The target was ribonuclease P protein component 4, an archaeal subunit of the enzyme that trims precursor tRNAs, and the binder was a nanobody. All structures and binding outcomes here were computed, and none was measured experimentally.

Target sequence: MVKVSIKTARQQTAKSRIKTLFEEAEKRQQYAKRYITLARKIAQKNNVRIPLELRRRFCKNCNAYLIPGKNCRIRTYKQKVIIRCLECHTIKRIPVKKR

Starting nanobody: QVQLQESGGGLVQAGGSLRLSCAASERIDDFYAMGWFRQGPGKEREFAAAIDWILYMTYYADSVKGRFTISRDNDKNTVYLQMNSLKPDDTAVYYCAASRDYGWDRYGRADYYDYWGQGTQVTVSS

Computed backbone of the complex, before any changes:
């Protein structure tokens, strides 16, 4: 076997653990910050990048798992989607496509 | 002009599976959301599933939750609906839809979507 497997296996395991932690954050919202914090540590330790789909789901400042209508506010304004975390009040702006 | 084209429909026995595809003429990440609706014989068009590109959340009607999975392939400009454990009540014309307006709480509404495909027939027999 070509020696690509040990590092790749660690990274695949890390990616699986990260995915599981995000699933648990959705189910057990009272523990969500702990799960997000751990997921980010696993990613850093194993040199893996959290996929964009998951990176959009948490506040990078306070690790809150974002749930529209509950702990974040999402609005469109001047050709941008504006996401405000209501736990730490950090704002993220995502540009929108012109119509 | 935005064009959506569904494919993958057909006849299948109850308990079977089908995978629907919706190919878009523009990049699918240029929409805020895409979804699937269905219209059974003599019924109003009803929501089945949707996916957004802001938080990448997926949404399902209760009647299909756990059996249907919406997914995307940005490189192919295609959204998929994997339909498992099909039932005769799933018989319908399935429509792909897309929206350029943001509305995280309105993905289940047909009037939220600006662009529609022509539909693909799914028939589930006993």
């Amino acid at each position: 076997m070509v020696k690509v497997s040990i590092k790749t296996a660690r990274q695949q395991t890390a990616k699986s653990r990260i995915k599981t932690l995000f699933e648990e954050a959705e189910k057990r919202q009272q523990y969500a910050k702990r799960y997000i914090t751990l997921a980010r540590k696993i990613a850093q330790k194993n040199n893996v990048r959290i996929p964009l789909e998951l990176r959009r789901r948490f506040c990078k400042n306070c690790n809150a798992y974002l749930i529209p209508g509950k702990n974040c506010r999402i609005r469109t304004y001047k050709q941008k989607v504006i996401i405000r975390c209501l736990e730490c009040h950090t704002i993220k702006r995502i540009p929108v496509k012109k119509r | 002009q935005v064009q959506l084209q569904e494919s993958g429909g057909g006849l299948v026995q109850a308990g079977g599976s089908l995978r629907l595809s919706c190919a878009a003429s523009e990049r699918i990440d240029d929409f805020y959301a895409m979804g699937w609706f269905r219209q059974g014989p003599g019924k109003e068009r009803e929501f089945a599933a949707a996916i957004d590109w802001i938080l990448y959340m997926t949404y399902y009607a209760d009647s299909v939750k756990g059996r249907f999975t919406i997914s995307r392939d940005n490189d192919k400009n295609t959204v998929y609906l994997q339909m498992n454990s099909l039932k005769p009540d799933d018989t319908a014309v399935y429509y792909c839809a897309a929206s350029r307006d943001y509305g995280w709480d309105r993905y289940g509404r047909a009037d939220y979507y600006d662009y529609w495909g022509q539909g693909t027939q799914v028939t589930v027999s006993s």

Numbering runs sequentially along each chain, without an antibody scheme. The target's site included helical residues (Leu52, Glu53, Arg56, Arg57), strands (Ile74, Thr76, Val81, Ile83) and loops (Tyr65 to Gly69, Val96 to Arg99). Each design was built on, and compared with, the best so far, called the current lead.

## Design 1

Applied to the starting nanobody, Asp30→Ser, Tyr32→Leu and Trp104→Tyr were predicted to favor binding. In CDR1, Ser30 gave up a salt bridge to the target's Lys97, and Leu32 packed on Val81 where tyrosine had met Val96. In CDR3, Tyr104 kept the contacts with Pro68 and Gly69. The binder's Glu26 also gained a salt bridge to the target's Arg99, although the binder's Arg100 came near that same positive charge. No mutation could be credited alone, and all three entered the current lead.

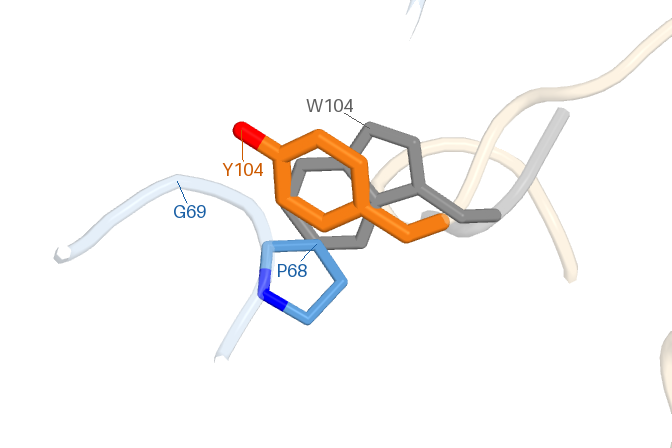
Trp104→Tyr beside the target's Pro68 and Gly69, with the old side chain gray, the new one orange and target residues blue. Only one of the repeated predictions is pictured each time, with dashes for its possible hydrogen bonds; the discussion ignores those that don't recur across predictions.

## Design 2

Tyr104→Phe left predicted binding about the same. Without its hydroxyl, the ring still lay on the target's Pro68 but no longer packed on Gly69, so that contact apparently mattered little. Tyr104 stayed.

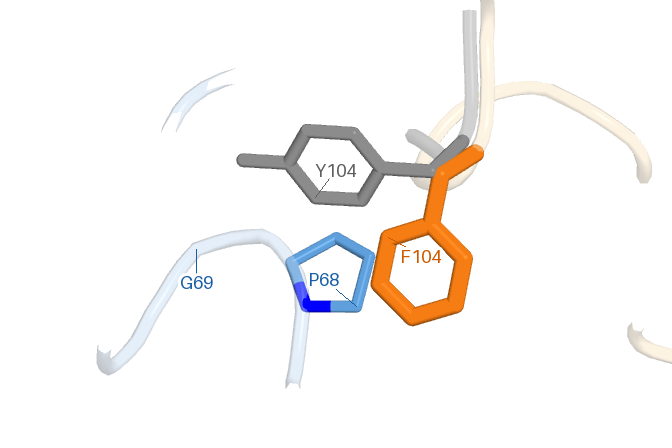
Tyr104→Phe beside the target's Pro68 and Gly69.

## Design 3

With Leu32→Thr and Tyr56→Arg, the nanobody was expected to bind far more loosely. No reliable pose emerged, leaving only the old contacts to reason from. Leu32 had covered the target's Val81, and CDR2's Tyr56 had rested on Leu52, Glu53 and Arg56. Threonine offered less nonpolar surface, and the new arginine may have been repelled by the target's Arg56. Both were dropped.

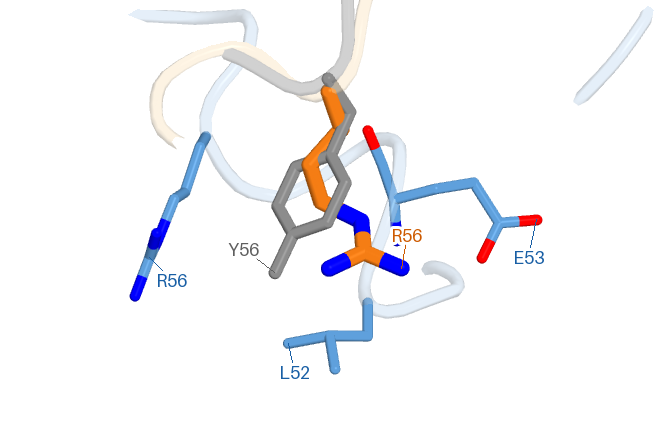
Tyr56→Arg with the target's Leu52, Glu53 and Arg56.

## Design 4

Together, Glu26→Met, Ile54→Leu and Tyr56→Phe disfavored binding in the prediction. Met26 only grazed the target's Arg99, losing the glutamate's packing and salt bridge. Leu54 kept a backbone hydrogen bond to the target's Arg56 and lay against Ile74, Val81 and Ile83, while Phe56 retained the tyrosine's partners. The loss at Arg99 was the most visible explanation, though it was not isolated. The current lead stood.

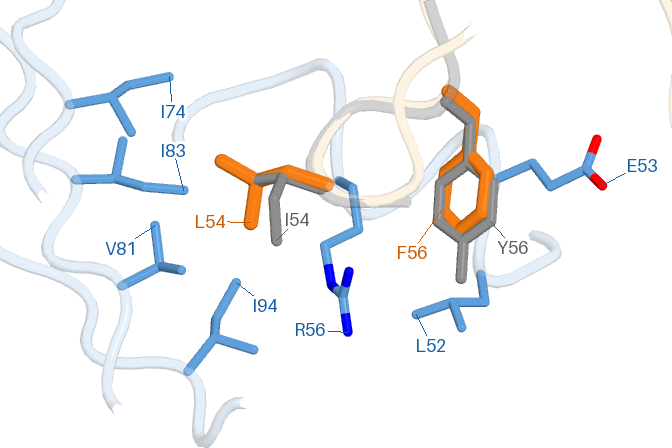
Ile54→Leu and Tyr56→Phe among the target's Leu52, Glu53, Arg56, Ile74, Val81 and Ile83.

## Design 5

Asp29→Asn and Tyr56→Leu made modelled binding far worse. Asn29 still touched the target's Lys97 but lacked the charge for a salt bridge. Leu56 kept the helix contacts and added a backbone hydrogen bond to the target's Arg57. Elsewhere, the binder's Glu26 lost its salt bridge, Leu55 came off the target's Arg56, and Met57 came off Pro68. Either the missing charge or the missing ring could have loosened the interface, and neither mutation was kept.

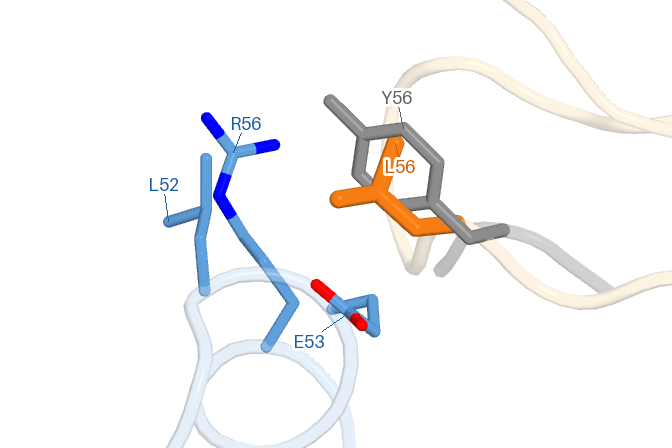
Tyr56→Leu against the target's Leu52, Glu53 and Arg56.

## Design 6

Tyr102→Trp in CDR3 had a neutral influence on predicted binding. Both rings packed on the target's Ile74, and the larger indole found no additional partner. Tyr102 was retained.

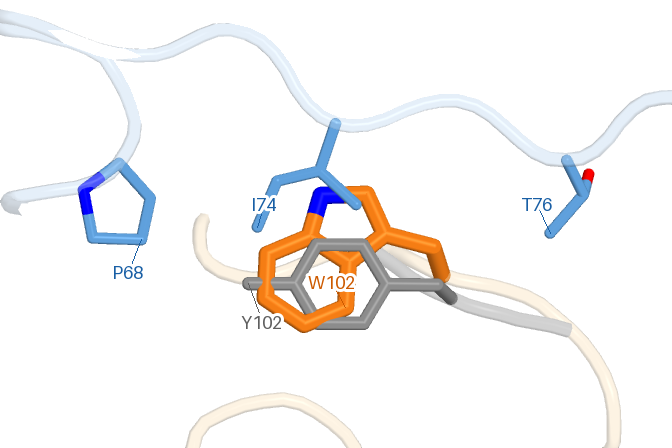
Tyr102→Trp near the target's Pro68, Ile74 and Thr76.

## Design 7

Met57→Tyr and Tyr104→Trp were computed to tighten binding. The binder's Met57 had packed on the target's Arg57 and Pro68; tyrosine kept both, reached Tyr65 and hydrogen-bonded to the backbone of Leu66. Its neighbor Tyr56 gained a backbone hydrogen bond to the target's Arg57, while the restored Trp104 covered Pro68 and Gly69 as before. The new contacts pointed to Tyr57, a broad ring with a polar tip, as the likelier contributor. Both mutations went forward.

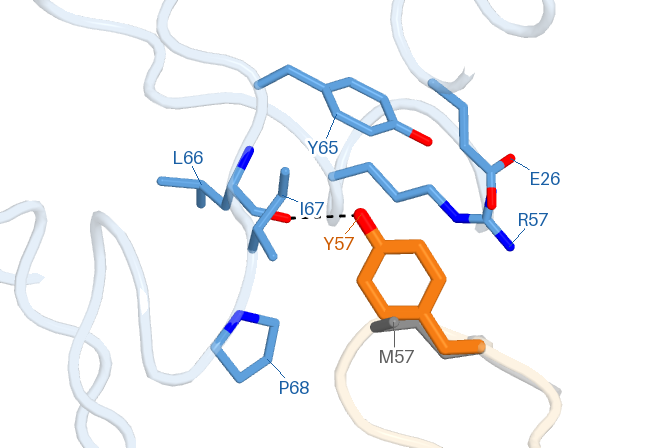
Met57→Tyr with the target's Arg57, Tyr65, Leu66 and Pro68.

## Design 8

For Trp53→Met with Trp104→Tyr, predicted binding matched the current lead. Met53 in CDR2 lost the backbone hydrogen bond to the target's Arg56, and the binder's Leu32 slipped off Val81, while Tyr104 held the usual loop contacts. The losses seemed tolerable, and position 104 again appeared flexible about which ring it carried. Both tryptophans stayed.

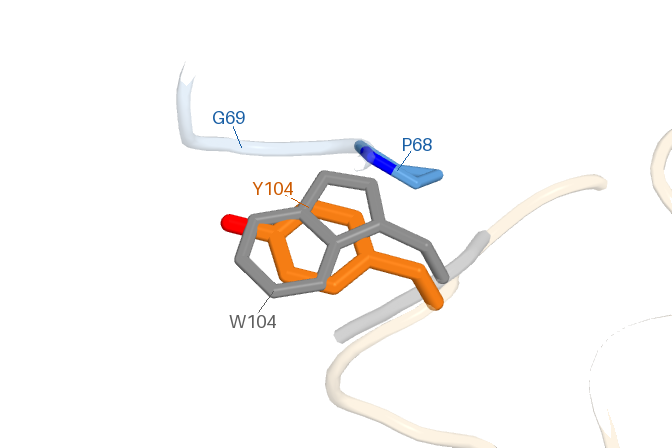
Trp104→Tyr over the target's Pro68 and Gly69.

## Design 9

Applied together, Ser30→Gly, Leu55→Thr and Arg100→Lys strongly disfavored modelled binding. Leu55 in CDR2 had packed among the target's Arg56, Pro68 and Ile74, with a backbone hydrogen bond to Arg57; threonine made only glancing contact. Gly30, like serine, contributed little, and Lys100 lost contact with the target's Arg99. The pose shifted, taking the binder's Leu32 off Val81 and Ile54 off Ile74. A small polar residue plausibly failed to fill leucine's place, though the other mutations may have contributed. All were discarded.

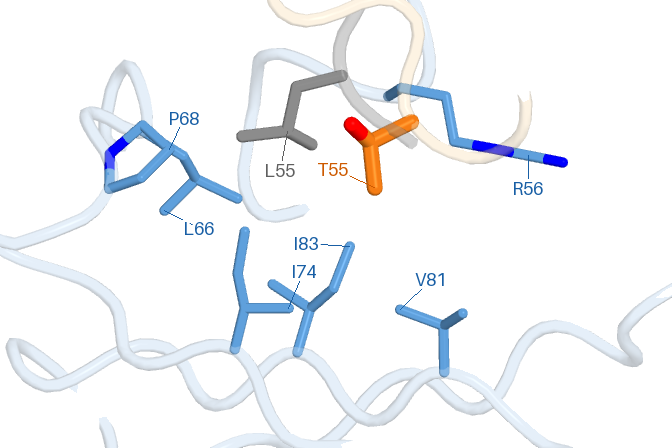
Leu55→Thr among the target's Arg56, Pro68, Ile74, Val81 and Ile83.

## Design 10

Asp29→His, Tyr57→Gly and Tyr102→Phe were expected to make the nanobody bind worse. His29 lost the salt bridge and packing with the target's Lys97. Gly57, having no side chain, gave up Tyr65, Leu66 and Pro68 and merely brushed the target's Arg57. Phe102 stayed on Ile74 and added a main-chain hydrogen bond with Thr76, apparently too little to compensate. The current lead was unchanged.

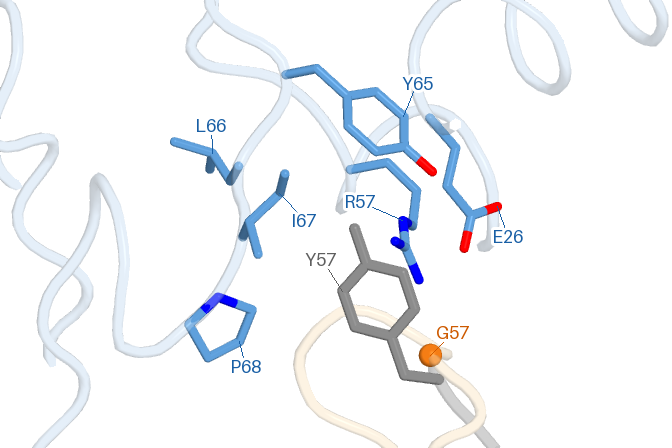
Tyr57→Gly with the target's Arg57, Tyr65, Leu66 and Pro68.

## Design 11

With Arg27→Tyr, Leu55→Tyr and Tyr102→Leu, predicted binding was far weaker. The complex could not be modelled with confidence. In the current lead, the binder's Arg27 sat near the like-charged Lys97, Tyr102 lay on Ile74, and Leu55 fitted between the target's helix, loop and strand. Tyrosine may have been too bulky for that space, but the cause was unresolved. None of the three was kept.

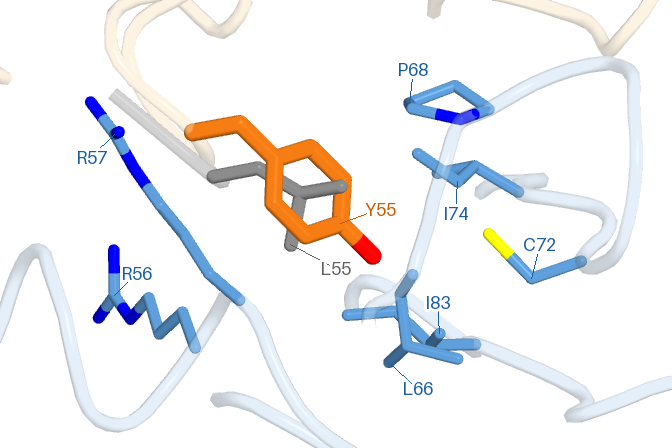
Leu55→Tyr among the target's Arg56, Arg57, Pro68 and Ile74.

## Design 12

Ser30→Val, Leu55→Glu and Asp101→Glu greatly disfavored binding in the computation. Again no dependable pose resulted. The binder's Ser30 and Asp101 had scarcely touched the target, so suspicion fell on position 55. Despite the target's nearby arginines, a carboxylate would be costly to bury against Pro68 and Ile74. The design was set aside.

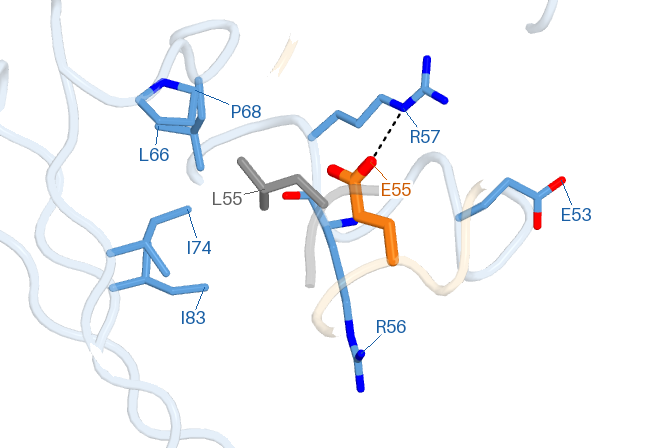
Leu55→Glu among the target's Arg56, Arg57, Pro68 and Ile74.

## Design 13

Glu26→Trp in CDR1 was predicted to make the nanobody bind better. By this stage the glutamate packed on the target's Arg99 without a salt bridge. Tryptophan kept that packing, and the binder's Arg27 joined in. An indole offers a broad face to an arginine, possibly with a cation–π attraction, which the methionine of design 4 could not supply. Trp26 entered the current lead.

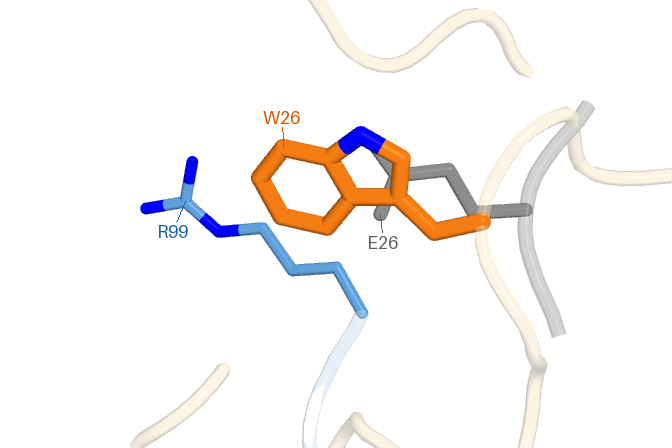
Glu26→Trp beside the target's Arg99.

## Design 14

Tyr112→Phe in CDR3 tightened modelled binding. Neither ring made steady contact with the target, although the binder's Ser30 now packed on Arg99. The contacts did not really explain the gain, which may have been an indirect effect on loop shape. Phe112 was carried forward.

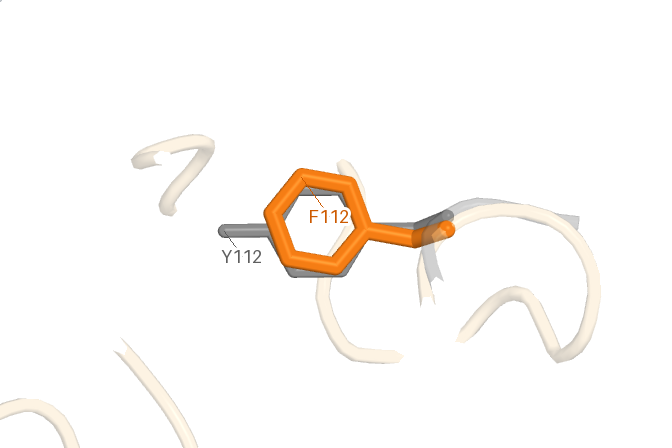
Tyr112→Phe, with no target residue close enough to be drawn.

## Design 15

Leu55→Lys strongly disfavored predicted binding. No trustworthy pose was found. This mutation finally isolated position 55: lysine would put a positive charge beside the target's Arg56 and against nonpolar Pro68 and Ile74. Taken with the threonine, tyrosine and glutamate designs, it suggested a need for a nonpolar side chain of about leucine's size. Leu55 stayed.

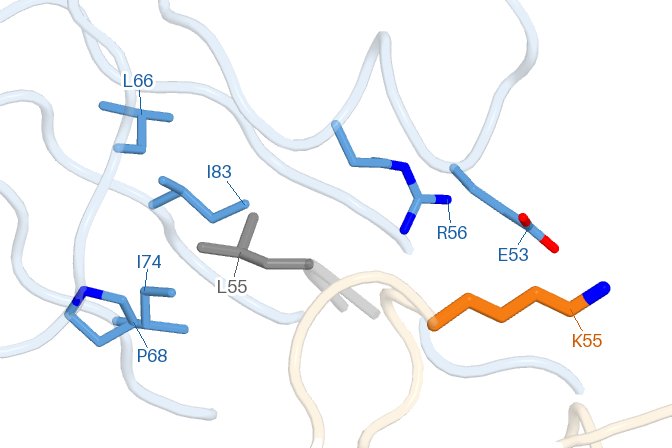
Leu55→Lys, laid onto the earlier design's pose, with the target's Arg56, Pro68 and Ile74.

## Design 16

Arg27→Tyr, Ile54→Trp and Trp104→His made expected binding far worse. Ile54 had nestled against the target's Ile74, Val81 and Ile83; tryptophan kept only Val81, reached Ile94 and lost the backbone hydrogen bond to Arg56. Tyr27 moved from the target's Arg99 to Lys98, and His104 hardly reached Pro68. The pose shifted, breaking the salt bridge from the binder's Asp29 to Lys97. Crowding at position 54 was one plausible cause, and all three mutations were dropped.

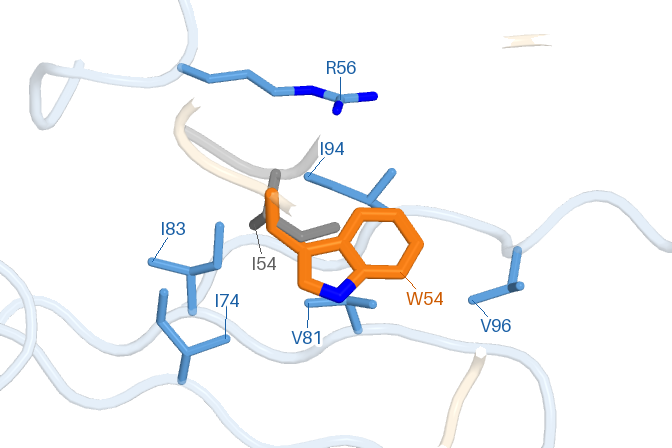
Ile54→Trp among the target's Arg56, Ile74, Val81, Ile83 and Ile94.

## Design 17

Asp101→Glu in CDR3 left predicted binding essentially unchanged. The aspartate had hydrogen-bonded to the target's Thr76, whereas the longer glutamate only skimmed it. That bond therefore seemed dispensable, and this mutation looked an unlikely cause of the loss in design 12. Asp101 remained.

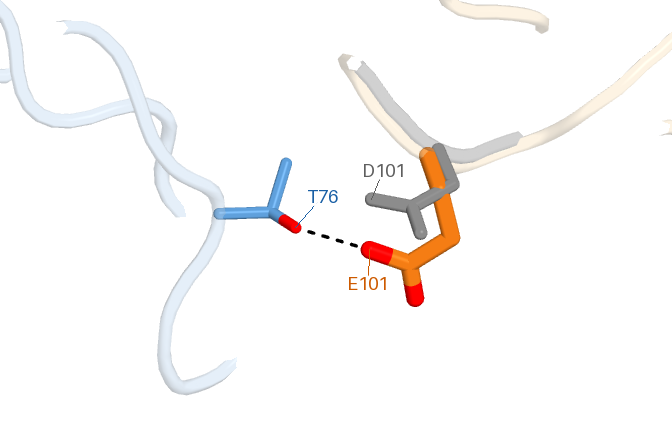
Asp101→Glu beside the target's Thr76.

## The resulting nanobody

Design 14 was the best overall, carrying Glu26→Trp, Asp30→Ser, Tyr32→Leu, Met57→Tyr and Tyr112→Phe. It was predicted to bind far better than the start, with a confidently modelled interface.

Final nanobody: QVQLQESGGGLVQAGGSLRLSCAASWRIDSFLAMGWFRQGPGKEREFAAAIDWILYYTYYADSVKGRFTISRDNDKNTVYLQMNSLKPDDTAVYYCAASRDYGWDRYGRADFYDYWGQGTQVTVSS

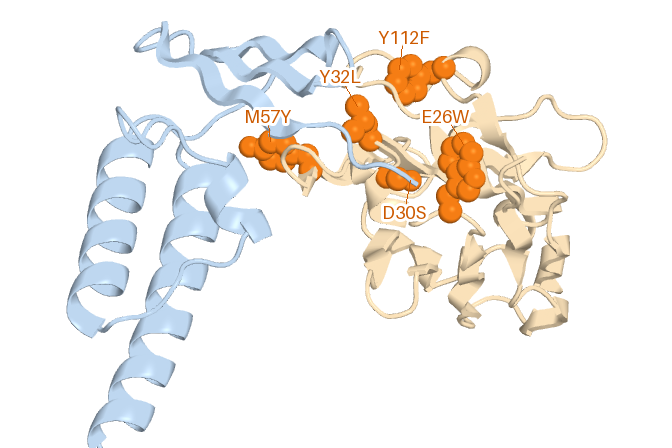
The final complex, with the target pale blue, the binder pale orange and side chains that differ from the start as orange spheres.

The predictions favored an interface centered on CDR2. Its Leu55 fitted among the target's Arg56, Pro68 and Ile74, and Ile54 covered the nonpolar strand residues. Tyr56 lay along the target's helix, while Tyr57 reached Tyr65 and the Leu66 backbone. In CDR1, they favored Trp26 against the target's Arg99, an acidic Asp29 facing Lys97, and Leu32 on Val81 and Val96. CDR3 was more forgiving, accepting more than one aromatic ring at positions 102 and 104, and Phe112 helped without direct contact.

The clearest thing to avoid was lysine at binder position 55, where small polar, acidic and bulky replacements also looked poor. On evidence only from combined mutations, the predictions also argued against removing the charge at 29, enlarging 54, or losing the rings at 56 and 57.